# Substitutions in a minibinder against a Planctomycetota methyltransferase

The surface covered by the binder lay mostly on loops of a methyltransferase from Planctomycetota, with neighboring helices completing the site. It presented aromatic rings, prolines and aliphatic side chains, interspersed with charged groups.

Target sequence: MPLIDIPINIRERRLPREVAEFLDEATARIESFIADRPVRITGFVPSDFEFVYGALEAVAEQDLATGDVFCEWGSGFGVVAMLASLLEFQAYGIEIEPGLVDGARLLAEDYDLPVDFVTGSFVPSGGETIVEEFYGNEDLWLSGHVDDAYQNLGMSPRDFDVIYAFPWPGEEDVISNLFDEFAAVGSLLLTFGQIEGVRVRRKVVRKQNR

Starting sequence of the 67-residue helical minibinder: SKEILKKLYPMLVPKYFDEVKEYLKDSDSENAKEVIALIDYIQETGDPIKEEIAKIFKLLFKYVEEQ

The two are predicted to dock like this:
């Protein structure tokens, strides 16, 4: 097993005021982006992002990461990457939708957060086969046929000490398989799930004689 | 219960959206009606965001608690 679960202790406490104010603004921008929806999305953002912040804080406080370089796979509005930046990570975001990247960059600029966002796929070159193993399921959100972001970043998945993802439903194993194939040994994968919360896993070396 | 929600969450992909709506179609629950409305919107526009999927799940959570 190349990924092992790392226990974390997420403390139930109030957010720092700076973080709470950031999330209030981020929530307002998300709501404005989707204002023509038939259902308001007002109930999603605060508790899920607060939980993710608590998990990132636990990773930092427990000194679990091998370094401070952070990437959000599928960064969307960039909120989690900016939470990581508020926790002193060197944060990056990869997002396929340029309109979401534009919004993320504006939010980061307004808060003077040094997060680098790049439009493109987080699936690296050579990862298409992992995505295509699910190709017969035409309902996957993730695409393996989009130009990857790593050339524009000047980086690869192994350059990150922490990778965070909120997988689309049904793509949890795709995310973990991509991480296991391409990420650095010793690095952390953090995934958010609606049922499981934040799951923290470390890539380890396979032992051939054990 | 938690077991029902574990089965429903993987169905929040386009392949199963019609089945989710069929499951909910005769309900008087406002949470069920909101799920149907949001799924209808996503199917019409084809441009969902992850916050919408999270909202659908939270509404389904409330719906299951009502049953």
């Amino acid at each position: 097993m190349p990924l092992i679960d790392i226990p974390i202790n997420i403390r139930e406490r109030r957010l720092p005021r700076e973080v709470a104010e950031f999330l209030d603004e981020a929530t307002a921008r998300i709501e404005s982006f989707i204002a023509d929806r038939p259902v308001r999305i007002t109930g999603f953002v605060p508790s899920d992002f607060e939980f993710v912040y608590g998990a990132l804080e636990a990773v930092a406080e427990q000194d679990l990461a091998t370094g401070d370089v952070f990437c959000e796979w599928g960064s969307g509005f960039g909120v989690v990457a900016m939470l990581a930046s508020l926790l002193e990570f060197q944060a990056y975001g990869i997002e396929i939708e340029p309109g979401l990247v534009d919004g993320a960059r504006l939010l980061a600029e307004d808060y003077d957060l040094p997060v680098d966002f790049v439009t493109g796929s987080f699936v690296p070159s050579g990862g298409e086969t992992i995505v295509e193993e699910f190709y017969g399921n035409e309902d996957l959100w993730l695409s393996g046929h989009v130009d990857d972001a790593y050339q524009n970043l000047g980086m690869s998945p192994r350059d990150f000490d922490v990778i965070y993802a909120f997988p689309w439903p049904g793509e949890e194993d795709v995310i973990s398989n991509l991480f296991d194939e391409f990420a650095a040994v010793g690095s952390l994968l953090l995934t958010f799930g609606q049922i499981e919360g934040v799951r923290v896993r470390r890539k380890v070396v396979r032992k051939q004689n054990r | 219960s938690k077991e029902i929600l574990k089965k429903l969450y993987p169905m929040l992909v386009p392949k199963y959206f019609d089945e989710v709506k069929e499951y909910l179609k005769d309900s008087d629950s406002e949470n069920a009606k909101e799920v149907i409305a949001l799924i209808d919107y996503i199917q019409e526009t084809g441009d969902p965001i992850k916050e919408e999927i999270a909202k659908i799940f939270k509404l389904l959570f409330k719906y299951v608690e009502e049953q």

All structures and binding outcomes described here came from computation rather than measurement. Each design was compared with the parent sequence, meaning the best one up to that point.

## Design 1: asparagine in place of Phe57

Phe57, in the binder's fourth helix, rested against target Gln194 and Ile195. With asparagine there, the design was inferior by the score. It could not be placed reliably on the target, perhaps because a small amide could not cover the surface that the ring had buried.

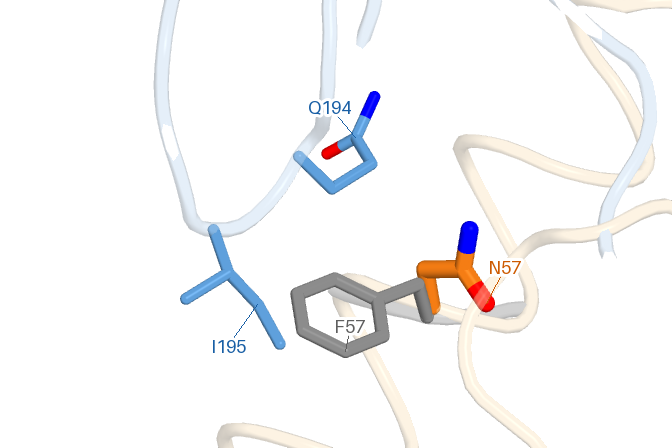
Asparagine (orange) in place of Phe57 (gray), overlaid on the parent pose, with target Gln194 and Ile195 in blue. Dashes in these pictures mark polar contacts in a single prediction; the text goes by what most predictions agree on, which may be fewer bonds.

## Design 2: valine in place of Glu34

Binder Glu34, in the third helix, touched target Val39. The valine substitution proved inferior by the score and gave no dependable complex. Valine would seem a natural neighbor for Val39, so the contacts did not explain the result.

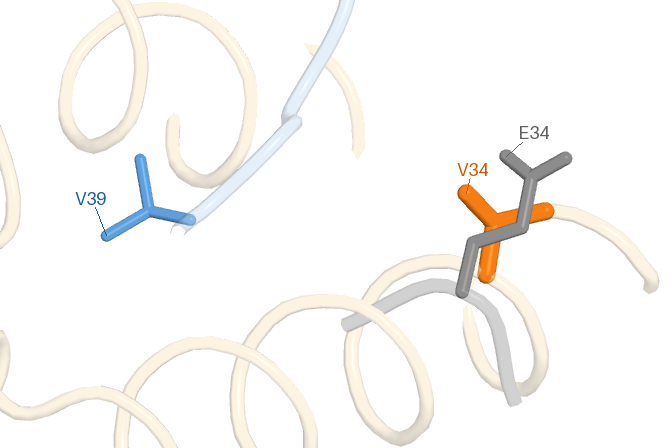
Valine in place of binder Glu34, with target Val39.

## Design 3: phenylalanine in place of Glu52, tyrosine in place of Phe57

Binder Glu52 formed a salt bridge with target Arg37, while Phe57 lay against target Gln194 and Ile195. By the score, the double substitution was inferior. Its binding geometry was uncertain, and the cost could have come from the lost charge pair, the added hydroxyl or both.

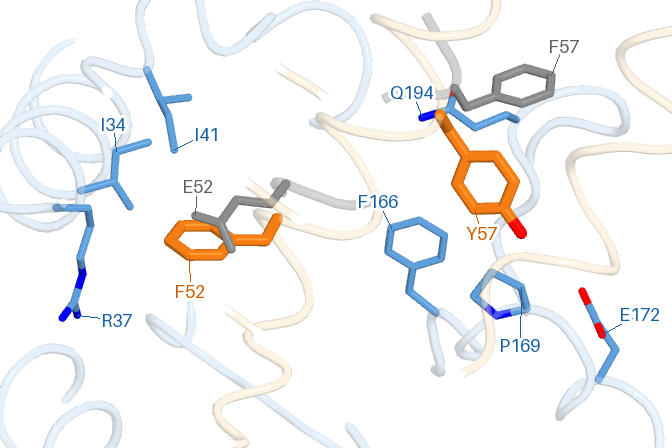
Phenylalanine in place of Glu52 and tyrosine in place of Phe57, with target residues including Arg37 and Gln194.

## Design 4: valine in place of Ile49

From the loop before the fourth helix, binder Ile49 reached target Ile34 and Phe77. The valine design was superior by the score and became the parent sequence.

Val49 retained only the contact with Phe77. Elsewhere, binder Leu38 met target Ile41, binder Tyr41 met target Val39, and binder Lys55 hydrogen-bonded to the backbone of target Thr42. The shorter side chain may have let the adjoining helices settle differently.

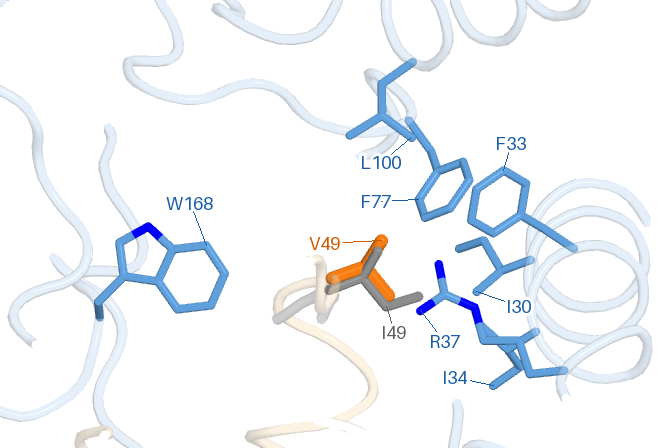
Valine in place of Ile49, with target residues including Ile34, Phe77 and Leu100.

## Design 5: valine in place of Ile42

Binder Ile42, in the third helix, had no persistent contact with the target. Shortening it to valine gave a design far inferior by the score, with no trustworthy placement. Interface contacts offered no explanation, although the missing methyl group may have supported the binder's own fold.

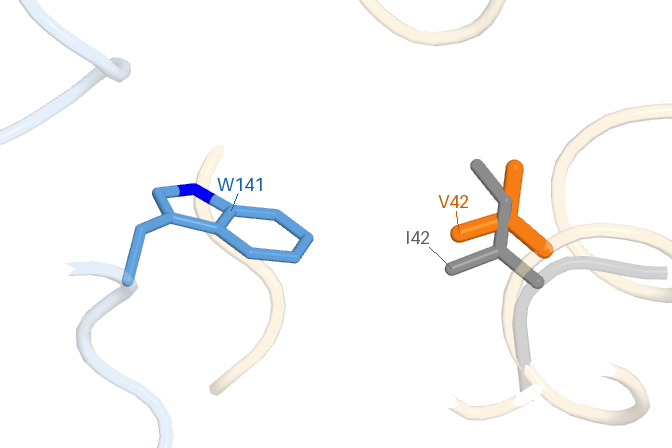
Valine in place of binder Ile42, overlaid on the parent pose, with target Trp141.

## Design 6: valine in place of Lys55

Binder Lys55, in the fourth helix, lay along target Ile41 and Thr42 and hydrogen-bonded to the latter's backbone. Valine was far superior by the score and was carried forward with Val49.

Val55 nestled against target Val39, Ile41 and Phe44. This nonpolar patch probably suited a compact hydrocarbon better than lysine, whose charge is costly to bury. Nearby, binder Leu38 shifted from target Ile41 to Pro38 and Val39, and binder Glu51 reached target Val45. Binder Tyr41 gave up its hydrogen bond to target Arg37 and its contact with Val39.

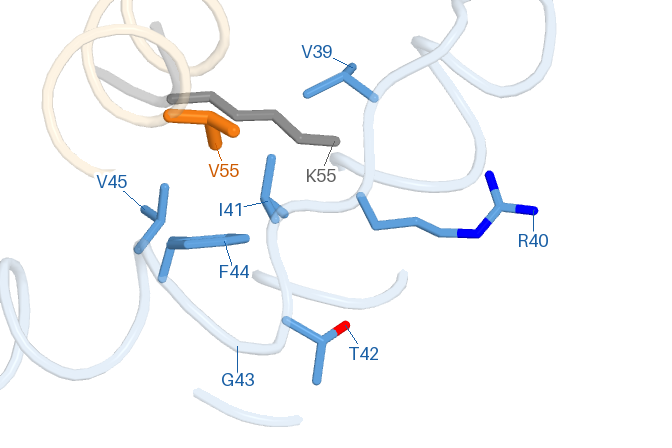
Valine in place of Lys55, with target residues including Val39, Ile41, Thr42 and Phe44.

## Design 7: alanine in place of Val55, histidine in place of Leu59

Binder Val55 covered target Val39, Ile41 and Phe44, and Leu59, a helical turn away, also touched Phe44. Together the substitutions were far inferior by the score. No clear binding arrangement emerged. Both reduced the hydrophobic surface offered to this patch, but their effects could not be separated.

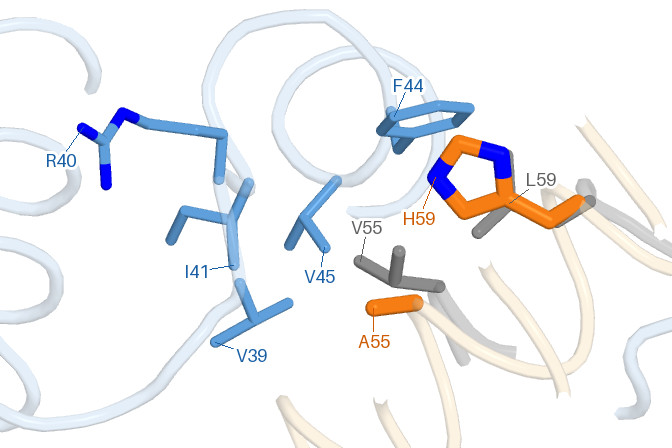
Alanine in place of Val55 and histidine in place of Leu59, overlaid on the parent pose, with target Val39, Ile41 and Phe44.

## Design 8: asparagine in place of Glu52

Besides pairing with target Arg37, binder Glu52 now touched target Val39. Asparagine left the design far inferior by the score and its position unresolved. A shorter, neutral side chain cannot form a salt bridge, which suggested that the charge pair mattered.

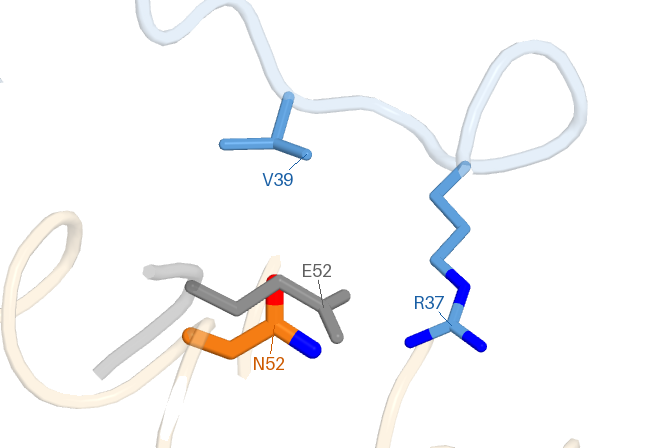
Asparagine in place of Glu52, overlaid on the parent pose, with target Arg37 and Val39.

## Design 9: aspartate in place of Glu51, glutamate in place of Phe57

Binder Glu51 contacted target Ile30, Val45 and Phe77, while Phe57 still met target Gln194 and Ile195. This combination was far inferior by the score and yielded no reliable complex. Aspartate's shorter reach or the new charge beside Ile195 could have been responsible.

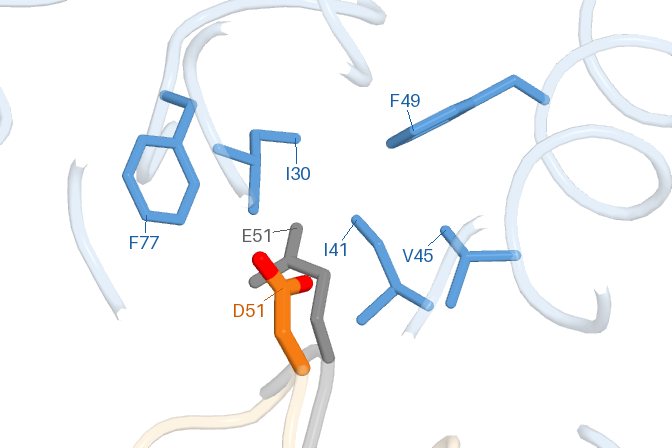
Aspartate in place of Glu51, overlaid on the parent pose, with target Ile30, Val45 and Phe77.

## Design 10: phenylalanine in place of Leu5

Binder Leu5, in the first helix, only grazed target Ile195. By the score, phenylalanine was far inferior, and the binder's placement became doubtful. So marginal a contact explained little, though the ring may have disturbed packing within the binder.

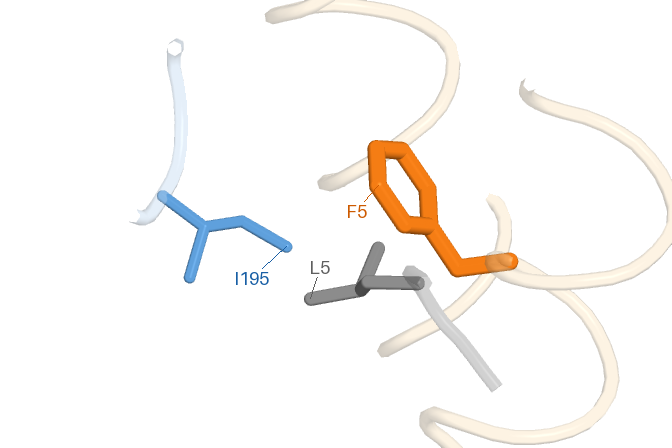
Phenylalanine in place of Leu5, with target Ile195.

## Design 11: leucine in place of Ala37, arginine in place of Glu51

Binder Ala37 brushed target Pro38 from the third helix, and binder Glu51 lay against target Ile30, Val45 and Phe77. The resulting design was far inferior by the score, without a well-defined complex. Either larger side chain might have crowded the interface, and arginine also reversed a charge.

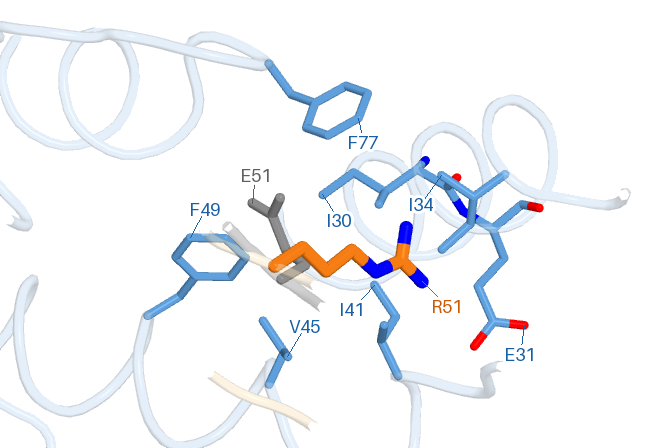
Arginine in place of Glu51, overlaid on the parent pose, with target Ile30, Val45 and Phe77.

## Design 12: tryptophan in place of Leu59

Binder Leu59 leaned on target Phe44. The tryptophan substitution came out far inferior by the score. Trp59 lost that contact and merely skimmed target Ile41 and Thr42, suggesting that the indole was too bulky for the space leucine had occupied.

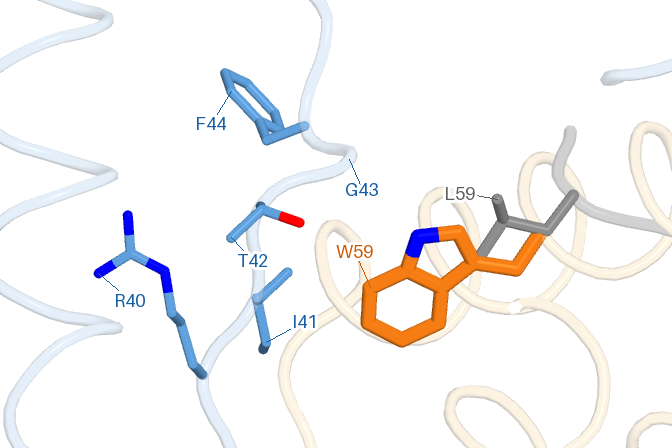
Tryptophan in place of Leu59, with target Ile41, Thr42 and Phe44.

## Design 13: methionine in place of Leu12

Binder Leu12, in the loop after the first helix, sat against target Pro169. Methionine made the design far inferior by the score, and no convincing orientation was found. Branched leucine may have fitted the proline ring better than a more flexible chain could.

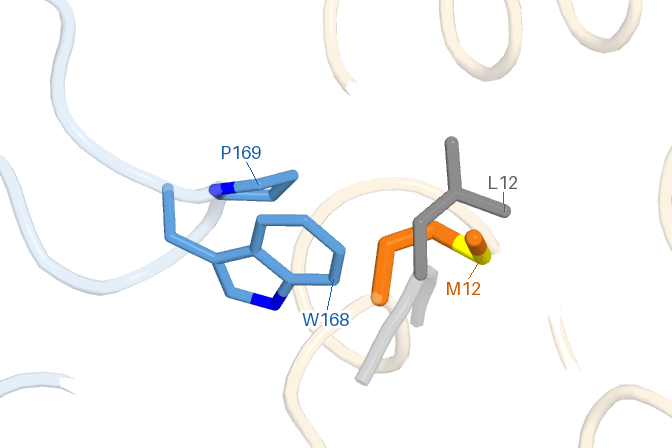
Methionine in place of Leu12, with target Trp168 and Pro169.

## Design 14: lysine in place of Val13, isoleucine in place of Val49

In separate binder loops, Val13 touched target Pro169 and Val49 touched target Phe77. This pair of substitutions was superior by the score, and both entered the parent sequence.

Lys13 hydrogen-bonded to the backbone of target Asp139, and the restored Ile49 met target Ile34 and Leu100. Packing was lost between binder Lys15 and target Asp139, and between binder Glu51 and target Phe77. The new hydrogen bond may have helped, given that valine had earlier outranked isoleucine, but neither substitution was tested alone in this background.

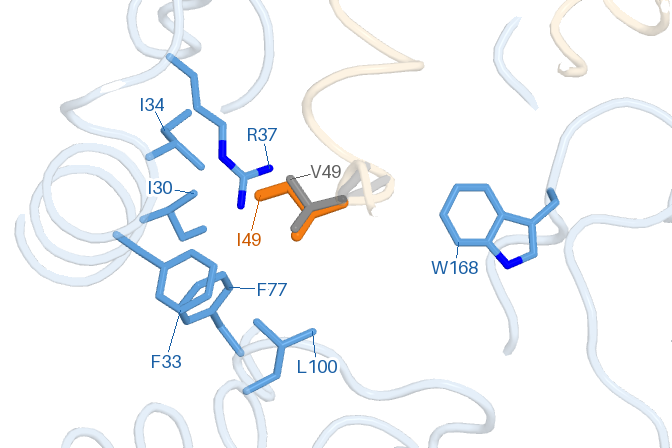
Isoleucine in place of Val49, with target residues including Ile34, Phe77 and Leu100.

## Design 15: glutamine in place of Leu12, lysine in place of Glu51

Binder Leu12 contacted target Pro169 and made a backbone hydrogen bond to target Trp141, while binder Glu51 touched target Val45. Replacing both was far inferior by the score and left the complex ill-defined. Added polarity beside the proline and the reversed charge were both plausible causes.

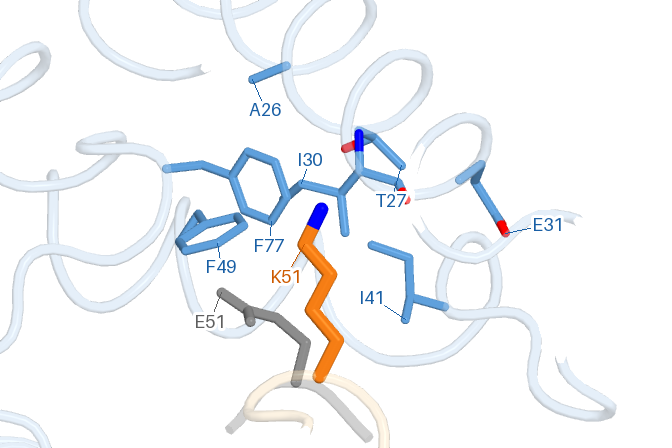
Lysine in place of Glu51, overlaid on the parent pose, with target residues including Ile30, Ile41 and Phe77.

## The final sequence and what the predictions favored

Design 14 was the best overall, far superior to the start by the score, and its interface was predicted with confidence. It differed from the start only by lysine in place of Val13 and valine in place of Lys55.

Final sequence: SKEILKKLYPMLKPKYFDEVKEYLKDSDSENAKEVIALIDYIQETGDPIKEEIAVIFKLLFKYVEEQ

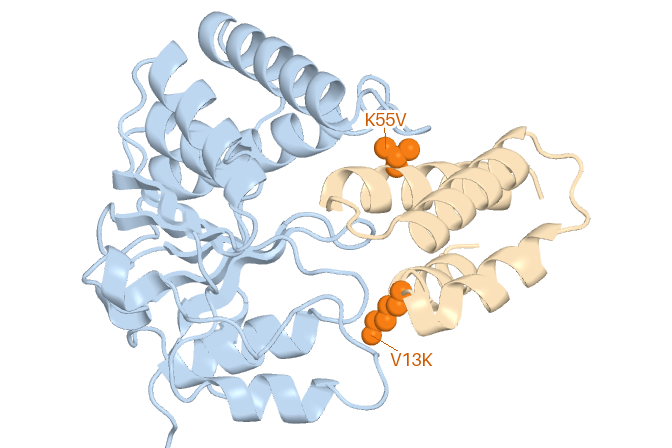
The final complex, with the target pale blue, the binder pale orange and the side chains that differ from the start as orange spheres.

The predictions favored an interface built around the binder's fourth helix. The clearest preference was for a compact hydrophobic residue at position 55, facing target Val39, Ile41 and Phe44. Around it they favored leucine at 59 against target Phe44, phenylalanine at 57 against target Gln194 and Ile195, and glutamate at 52 opposite target Arg37. Binder Lys50 bonded to the backbone of target Phe166, and binder Lys58 paired with target Asp48, although neither lysine was varied.

In the binder's loops, the predictions favored leucine at 12 against target Pro169 and accommodated valine or isoleucine at 49, the latter doing best alongside Lys13. They argued against asparagine at 52 or 57, bulky aromatics at 5 or 59, valine at 34 or 42, and methionine at 12. Keeping binder Glu51 also appeared prudent, although it was changed only together with other residues.